# Fitting a Nanobody to a DUF5672 Domain-Containing Protein

A surface that mixes oily side chains with charged ones poses a chemical problem: a binder must cover the first kind without stripping the second of water and leaving them unpaired. This site on a DUF5672 domain-containing protein from Pseudomonadota is such a surface, with leucine and tryptophan among lysine, arginine and glutamate. All structures and binding effects here are computed, and none is measured.

Target sequence: MQPKLKLPSVTLITVTSVDIEKTNAALLHCCTCAEFGAVKMLCSQPPRLRHPQIQYIAIPSIDFLGYSRFIIEDLNKFVETEHCLIVQADGFIVDPARWQPRFLKFDYIGAPWPEYVGLNGPGHQRFRFGKNRVGNGGFSLRSKKLLEATAQIRFDQLNLPIKSEDIVICHYYFADLRSAGIRFAPSTLAARFSIEIATGNATLNSVFGFHGKHWLPAVYRAYPWLQV

Starting nanobody: QVQLVESGGGLVQAGDSLRLACAASGITGRIFLMGWFRQAPGKEREYIARISYDGDDIYYADSVKGRYTISRDNAKNTAYLQMNSLKPEDTANYYCAARVDLSGSNRIGLSVYWGQGTQVTVSS

Co-folded model of the target and the binder:
Amino acid sequence: MQPKLKLPSVTLITVTSVDIEKTNAALLHCCTCAEFGAVKMLCSQPPRLRHPQIQYIAIPSIDFLGYSRFIIEDLNKFVETEHCLIVQADGFIVDPARWQPRFLKFDYIGAPWPEYVGLNGPGHQRFRFGKNRVGNGGFSLRSKKLLEATAQIRFDQLNLPIKSEDIVICHYYFADLRSAGIRFAPSTLAARFSIEIATGNATLNSVFGFHGKHWLPAVYRAYPWLQV
Amino acid sequence: QVQLVESGGGLVQAGDSLRLACAASGITGRIFLMGWFRQAPGKEREYIARISYDGDDIYYADSVKGRYTISRDNAKNTAYLQMNSLKPEDTANYYCAARVDLSGSNRIGLSVYWGQGTQVTVSS
Repeated sequence: MQPKLKLPSVTLITVTSVDIEKTNAALLHCCTCAEFGAVKMLCSQPPRLRHPQIQYIAIPSIDFLGYSRFIIEDLNKFVETEHCLIVQADGFIVDPARWQPRFLKFDYIGAPWPEYVGLNGPGHQRFRFGKNRVGNGGFSLRSKKLLEATAQIRFDQLNLPIKSEDIVICHYYFADLRSAGIRFAPSTLAARFSIEIATGNATLNSVFGFHGKHWLPAVYRAYPWLQV
Repeated sequence: QVQLVESGGGLVQAGDSLRLACAASGITGRIFLMGWFRQAPGKEREYIARISYDGDDIYYADSVKGRYTISRDNAKNTAYLQMNSLKPEDTANYYCAARVDLSGSNRIGLSVYWGQGTQVTVSS
């Protein structure tokens, strides 16, 4: 039996106004995988099954752009530890044994993107990433330093083709954040942290966590509790 | 150390009832949640029922809803699964699991423990 993973410098955090019960199940699952310094669920409705040591914080119902604004501008206010781990109903820990202490040496780590992704919407446009492909925000480890830096972004004043929070941070603001001393994990390390779209030889069996509904059948097989 | 022991399995005929019990020992924290799973040969494990410590959160899978009832006795650290109107399709190895809150520090964490399983066989 391996000793349980302890992450006292990490706040486990989620922000949601949809899928409240599935998101709560993912949060509680992560608490079985590791011990955190703090656990916070920012939610428009409280879940039915609550843990007395988890902080449940009411937020208004928010849409996709409201979520991105919140992560960029407001999340900093809720994180007092050196890092936070952002999770979602379709993005959470799968194998705590795959944690590496060196993940905490970076200010942002999430599943690496392929060179191109498809965009939902009119025209079915493809988006090409530049120098940085790290990475998905739905399951991501971020430093307090990063959260403080991104809180300076005025989201409503952005005139960008894509305003999802992770692409704003990791693609459009990459150069500015690097210049401010923000350290993004290299793609090879990020591929051990999480998988979203399989790249190289990465599989669900080689990562700490994941993001994406397409992984859920395999994850539910390993953790049947989550199907509720 | 924490141990979960299932009992009450056996061979019964279709339409019969059985009551399974899951007794937890060695608990040093609070049992946050107790649940039942089952696994038939060649099939994936199915999550069939759960109950929270205070009894306020109860879940049943659609395959057993209306026929199975979960309950618990916190004084004995025991969960029960009353299984009525049993069908041959209910034949499986039944596993108990418990989520235990081992808090007593400033850290938030849960642990999951599993029982060894008890066999239920329903003949037609």

Numbering runs sequentially along each chain and follows no antibody scheme. The nanobody's binding loops are CDR1, CDR2 and CDR3. Each design is built from, and compared with, the best so far, called the baseline.

## 1. F32V and L110G

Binder F32, in CDR1, rests against target L28, L49, R50 and H51. Binder L110, in CDR3, contacts target C31, T32 and H51, while its backbone hydrogen-bonds to K4 and C31. Carrying F32V and L110G, the binder is predicted to bind far worse than the baseline.

No reliable complex emerges. Both swaps remove nonpolar surface, and glycine may also loosen the loop, but their effects cannot be separated.

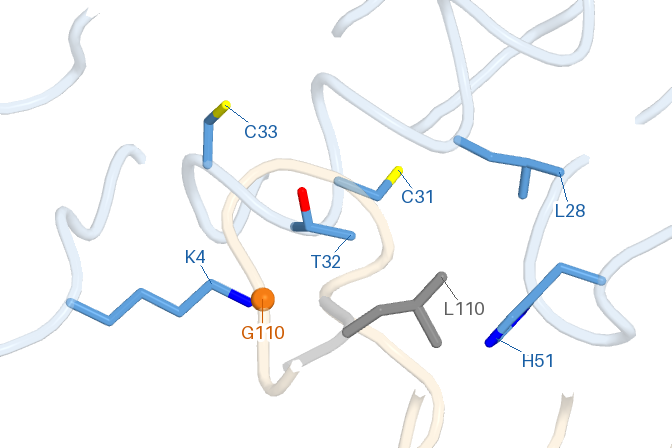
L110G is overlaid on the baseline pose near target K4, C31 and T32, with the old side chain gray, the new residue orange and the target blue. Throughout, dashed lines are the polar contacts of just the one model drawn; the text counts only contacts that most of the models share.

## 2. G35I and Y59T

Binder G35, in CDR1, grazes target W225, while Y59, in CDR2, has no lasting target contact. The predicted effect of G35I and Y59T on binding is strongly unfavorable.

The binder's placement becomes uncertain, and the old contacts explain little. Either swap might disturb the nanobody's own packing.

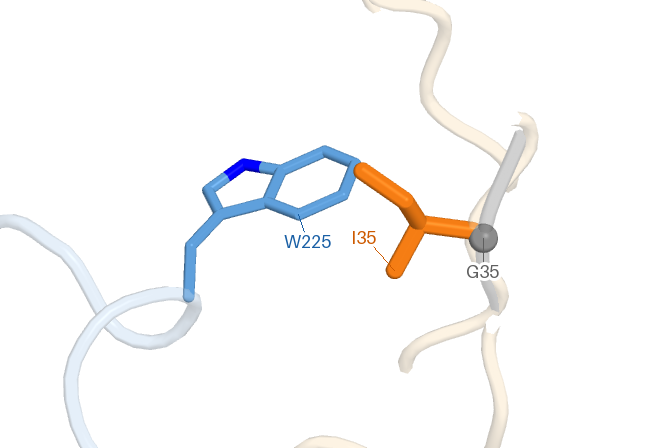
G35I is overlaid on the baseline pose beside target W225.

## 3. R50S and S111T

Binder R50, in CDR2, lightly touches target L49 and V228, and binder S111, in CDR3, brushes target K4. With R50S and S111T, predicted binding worsens sharply.

The model finds no dependable arrangement. Such faint contacts do not account for the loss, so one of these residues may matter indirectly.

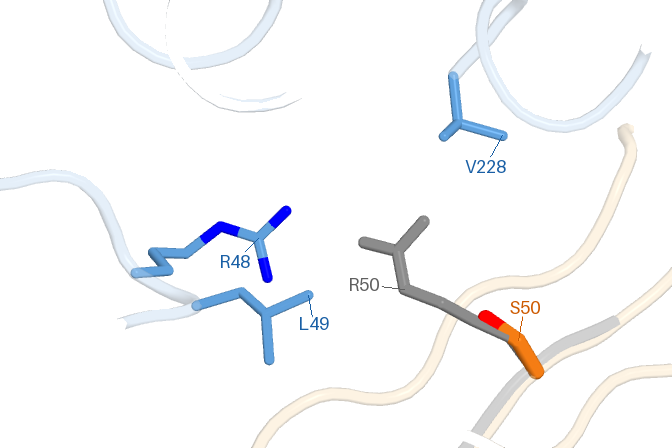
R50S is overlaid on the baseline pose near target R48, L49 and V228.

## 4. D101S and R107E

In CDR3, D101 hydrogen-bonds to target H51, while R107 lies against target E35, near the like charge of target K6. Given D101S and R107E, the model expects greatly diminished binding.

The new contacts cannot be assigned with confidence. Serine may be too short to reach target H51, and glutamate may repel target E35. The starting nanobody remains the baseline.

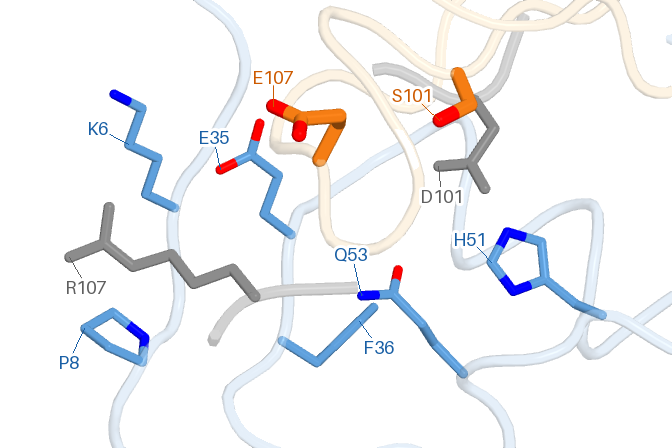
R107E and D101S are overlaid on the baseline pose near target K6, E35 and H51.

## 5. G104T and I108V

Also in CDR3, G104 has no steady partner. Binder I108 packs against target A38, V39 and Q53 and shares a backbone hydrogen bond with F36. If G104T and I108V are tested together, they are predicted to come out ahead of the baseline.

Binder T104 only skims target Q53. V108 keeps target V39 and Q53 and gains C31 and H51, giving up A38 and the F36 bond. Binder L110 loses its backbone bond to target C31 and its contact with H51. The smaller valine may seat the loop differently, or threonine may stiffen it. Both swaps carry forward.

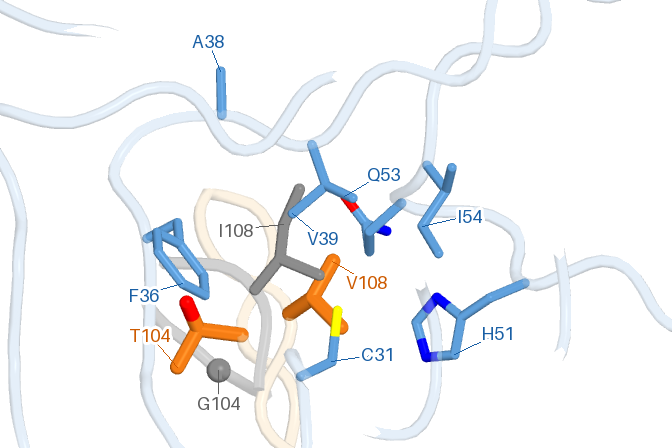
I108V and G104T are shown with target C31, V39, H51 and Q53.

## 6. L33V and G109P

Binder L33, in CDR1, spans target L49 and W225, while G109, in CDR3, just reaches target K4 and E35. Carrying L33V and G109P, the binder is expected to bind far worse than the baseline.

V33 has no steady target contact, and P109 stays as peripheral as glycine, although binder V108 gains target I54. Valine is probably too short to bridge the two hydrophobic partners, and proline may add backbone strain.

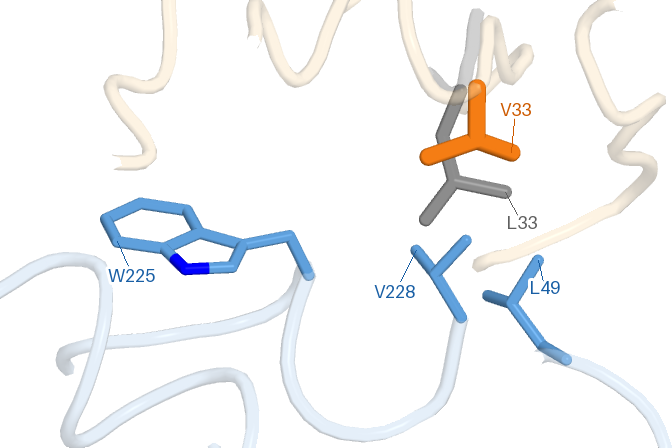
L33V is shown with target L49, W225 and V228.

## 7. F32L and D101I

Binder F32 covers target L28, L49, R50 and H51, and binder D101 hydrogen-bonds to that same histidine. The computed effect of F32L and D101I on binding is heavily unfavorable.

No trustworthy pose results. Leucine lacks the broad aromatic face, and an isoleucine side chain cannot hydrogen-bond, so either could weaken the hold around target H51.

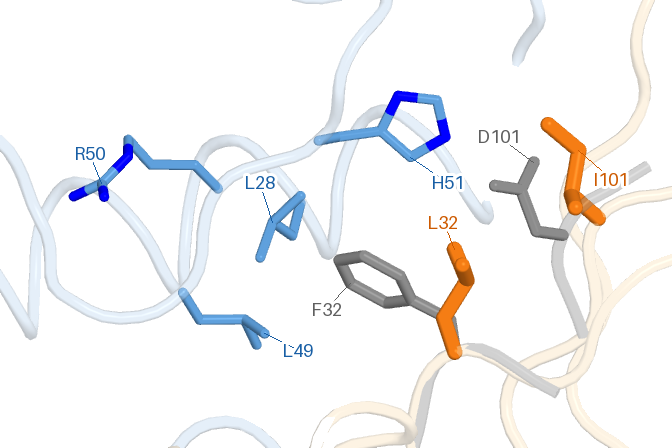
F32L and D101I are overlaid on the baseline pose near target L28, L49, R50 and H51.

## 8. V108H and L110M

In CDR3, V108 nestles among target C31, V39, H51 and Q53. Binder L110 contacts target C31 and T32, with a backbone bond to K4. With V108H and L110M, modelled binding falls steeply.

The bound geometry is unresolved. Histidine may be too large and polar for the valine's place, while flexible methionine may fit less snugly than leucine.

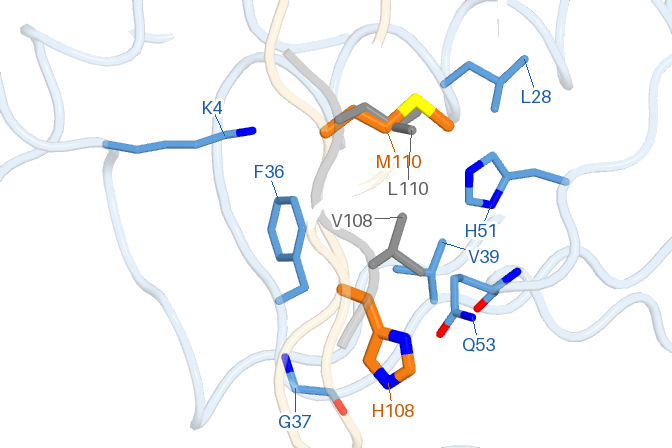
V108H and L110M are shown with target K4, L28, V39, H51 and Q53.

## 9. M34Y and V112Y

Binder M34, in CDR1, makes glancing contact with target W225, and V112, in CDR3, leans on target T32. Given M34Y and V112Y, the model expects much weaker binding.

It cannot place the binder convincingly. Either bulky ring might crowd the interface or the nanobody's own fold.

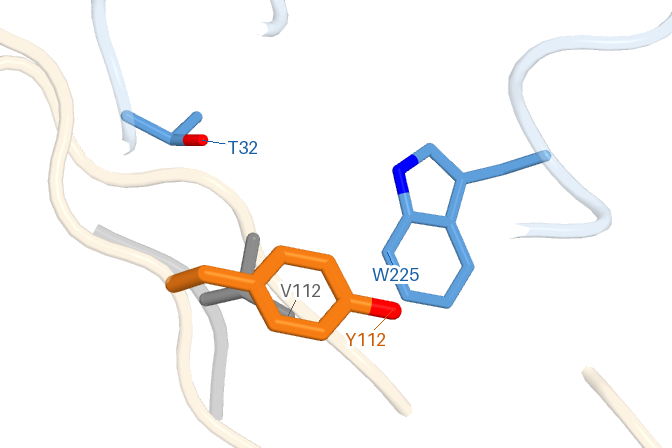
V112Y is shown with target T32 and W225.

## 10. L33F and R107M

Binder L33 bridges target L49 and W225, while R107 in this baseline only brushes target P8 and F36. A design with L33F and R107M is predicted to finish far behind the baseline.

F33 keeps target L49 but loses W225. M107 spreads across target K6, P8, E35 and F36. Binder V108 and L110 regain their backbone bonds to target F36 and C31, but V108 leaves target C31 and H51, and binder Y59 loses a contact with target V228. The added contacts apparently cannot replace the lost ones, though neither swap can be blamed alone.

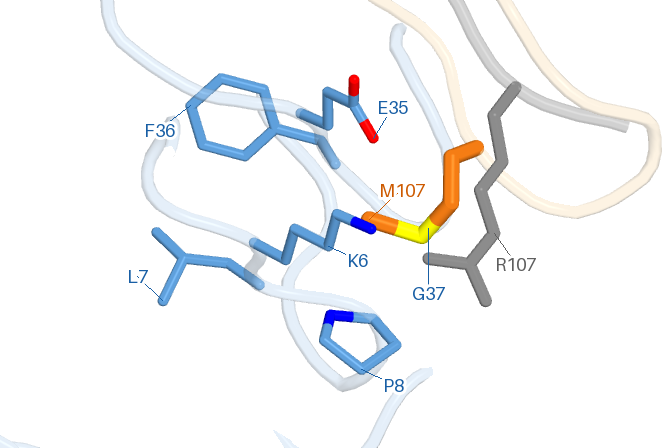
R107M is shown with target K6, P8, E35 and F36.

## 11. L33R and L110G

Binder L33 lies on target L49 and W225, and binder L110 on target C31 and T32. Carrying L33R and L110G, the binder is predicted to bind much less well than the baseline.

No credible complex forms in the model. A charge between hydrophobic partners is probably costly, as is deleting the other leucine's side chain. As in design 1, the share due to L110G is unknown.

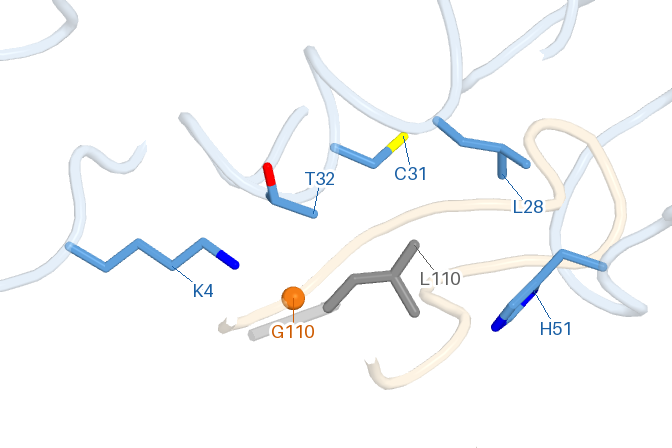
L110G is overlaid on the baseline pose near target K4, L28, C31 and T32.

## 12. S105P and G109S

In CDR3, S105 grazes target Q53, and G109 makes only faint contact with target K4 and E35. The predicted effect of S105P and G109S on binding is favorable.

S109 hydrogen-bonds to both target K4 and E35, while P105 remains marginal. Binder L110 recovers its backbone bond to target C31, and binder Y59 loses target V228. A hydroxyl can accept a hydrogen bond from lysine and donate one to glutamate, which the proline tried at 109 cannot do. That plausibly explains the gain, although P105 may also steady the loop. Both swaps join the baseline.

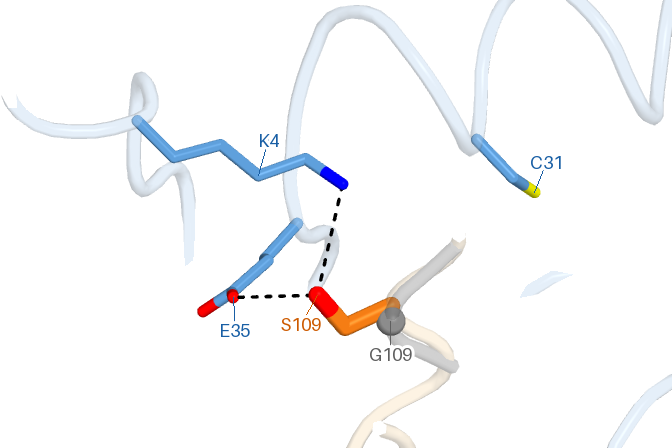
G109S is shown with target K4, C31 and E35.

## 13. I58L and R99L

Binder I58, in CDR2, has no persistent target contact, while R99, in CDR3, rests on target T32. With I58L and R99L, predicted binding improves.

L58 still has no steady partner, and L99 only skims target T32 and W225, so the contacts do not explain the gain. Removing a charge near nonpolar surface may make it easier to shed water. Both swaps are kept.

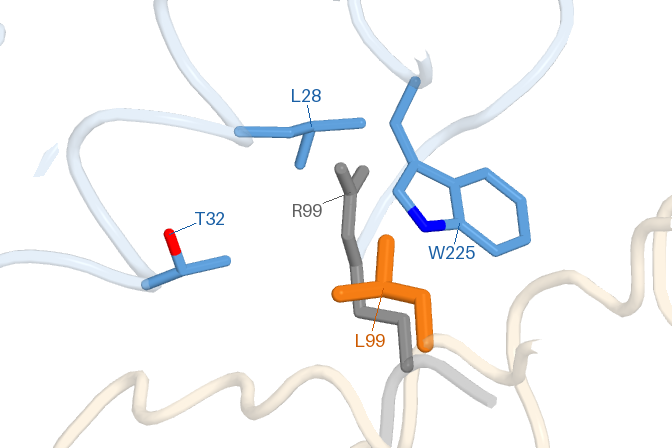
R99L is shown with target L28, T32 and W225.

## 14. D57W and D101E

Binder D57, in CDR2, forms a salt bridge with target R48 while lying near negatively charged target E21. Binder D101 hydrogen-bonds to target H51. Given D57W and D101E, the model expects severely diminished binding.

W57 trades the salt bridge for packing against target A25, L49 and V228, and binder L33 loses L49. E101 keeps its bond to target H51, but binder S103 loses its own. Despite some new packing elsewhere, tryptophan may displace useful contacts, or the longer glutamate may upset the network around the histidine.

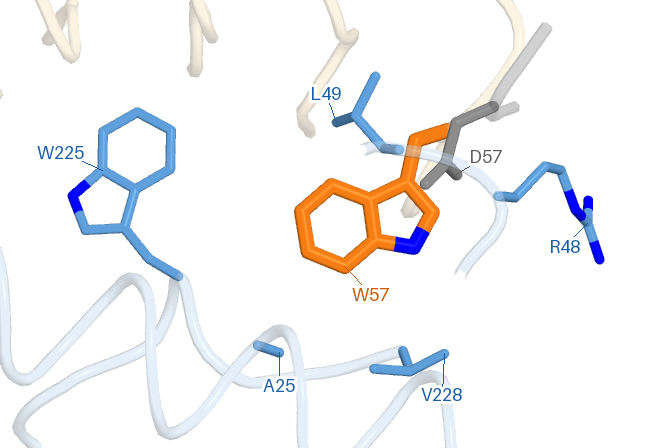
D57W is shown with target A25, R48, L49 and V228.

## 15. G35L and R107L

Binder G35 scarcely reaches target W225, and binder R107 now forms a salt bridge with target E35. If tested, a design with G35L and R107L is expected to come out behind the baseline.

L35 packs against target W225, and L107 against target P8, E35 and F36, without the salt bridge. Binder R50 loses a hydrogen bond to the backbone of target Q227. As in design 10, binder V108 regains its bond to target F36 but leaves C31 and H51, suggesting that a nonpolar residue at 107 draws the loop into a poorer position. Neither swap is tested alone, and neither is kept.

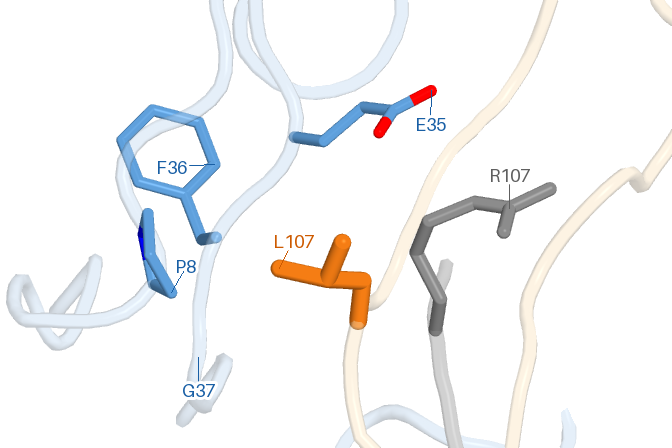
R107L is shown with target P8, E35 and F36.

## The resulting nanobody

Design 13 is the best overall, carrying I58L, R99L, G104T, S105P, I108V and G109S. It is predicted to bind far better than the start, and its interface is modelled with confidence.

Final sequence: QVQLVESGGGLVQAGDSLRLACAASGITGRIFLMGWFRQAPGKEREYIARISYDGDDLYYADSVKGRYTISRDNAKNTAYLQMNSLKPEDTANYYCAALVDLSTPNRVSLSVYWGQGTQVTVSS

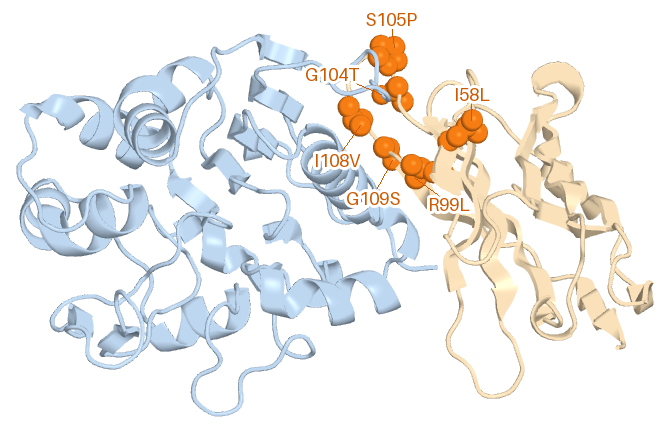
The final complex shows the target in pale blue and the binder in pale orange, with side chains that differ from the start as orange spheres.

## What this target wants

The predictions favor a closely fitted hydrophobic center. Aromatic binder F32 covers target L28 and L49 through H51, while binder L33 has the reach to join target L49 and W225. The nanobody's framework aromatics F37 and Y47 meet target P224. In CDR3, compact V108 sits by target V39 and H51, and aliphatic L110 lies on target L28, C31 and T32.

Around that center, they favor matched polar partners: acidic D57 for target R48, D101 and S103 for target H51, basic R107 for target E35, and a small hydroxyl at 109 for target K4 and E35.

They discourage shrinking binder F32 or L110, replacing L33, adding bulk at 35, 108 or 112, and trading salt bridges for nonpolar contact. Because every swap comes paired with another, these preferences for single positions remain inferences.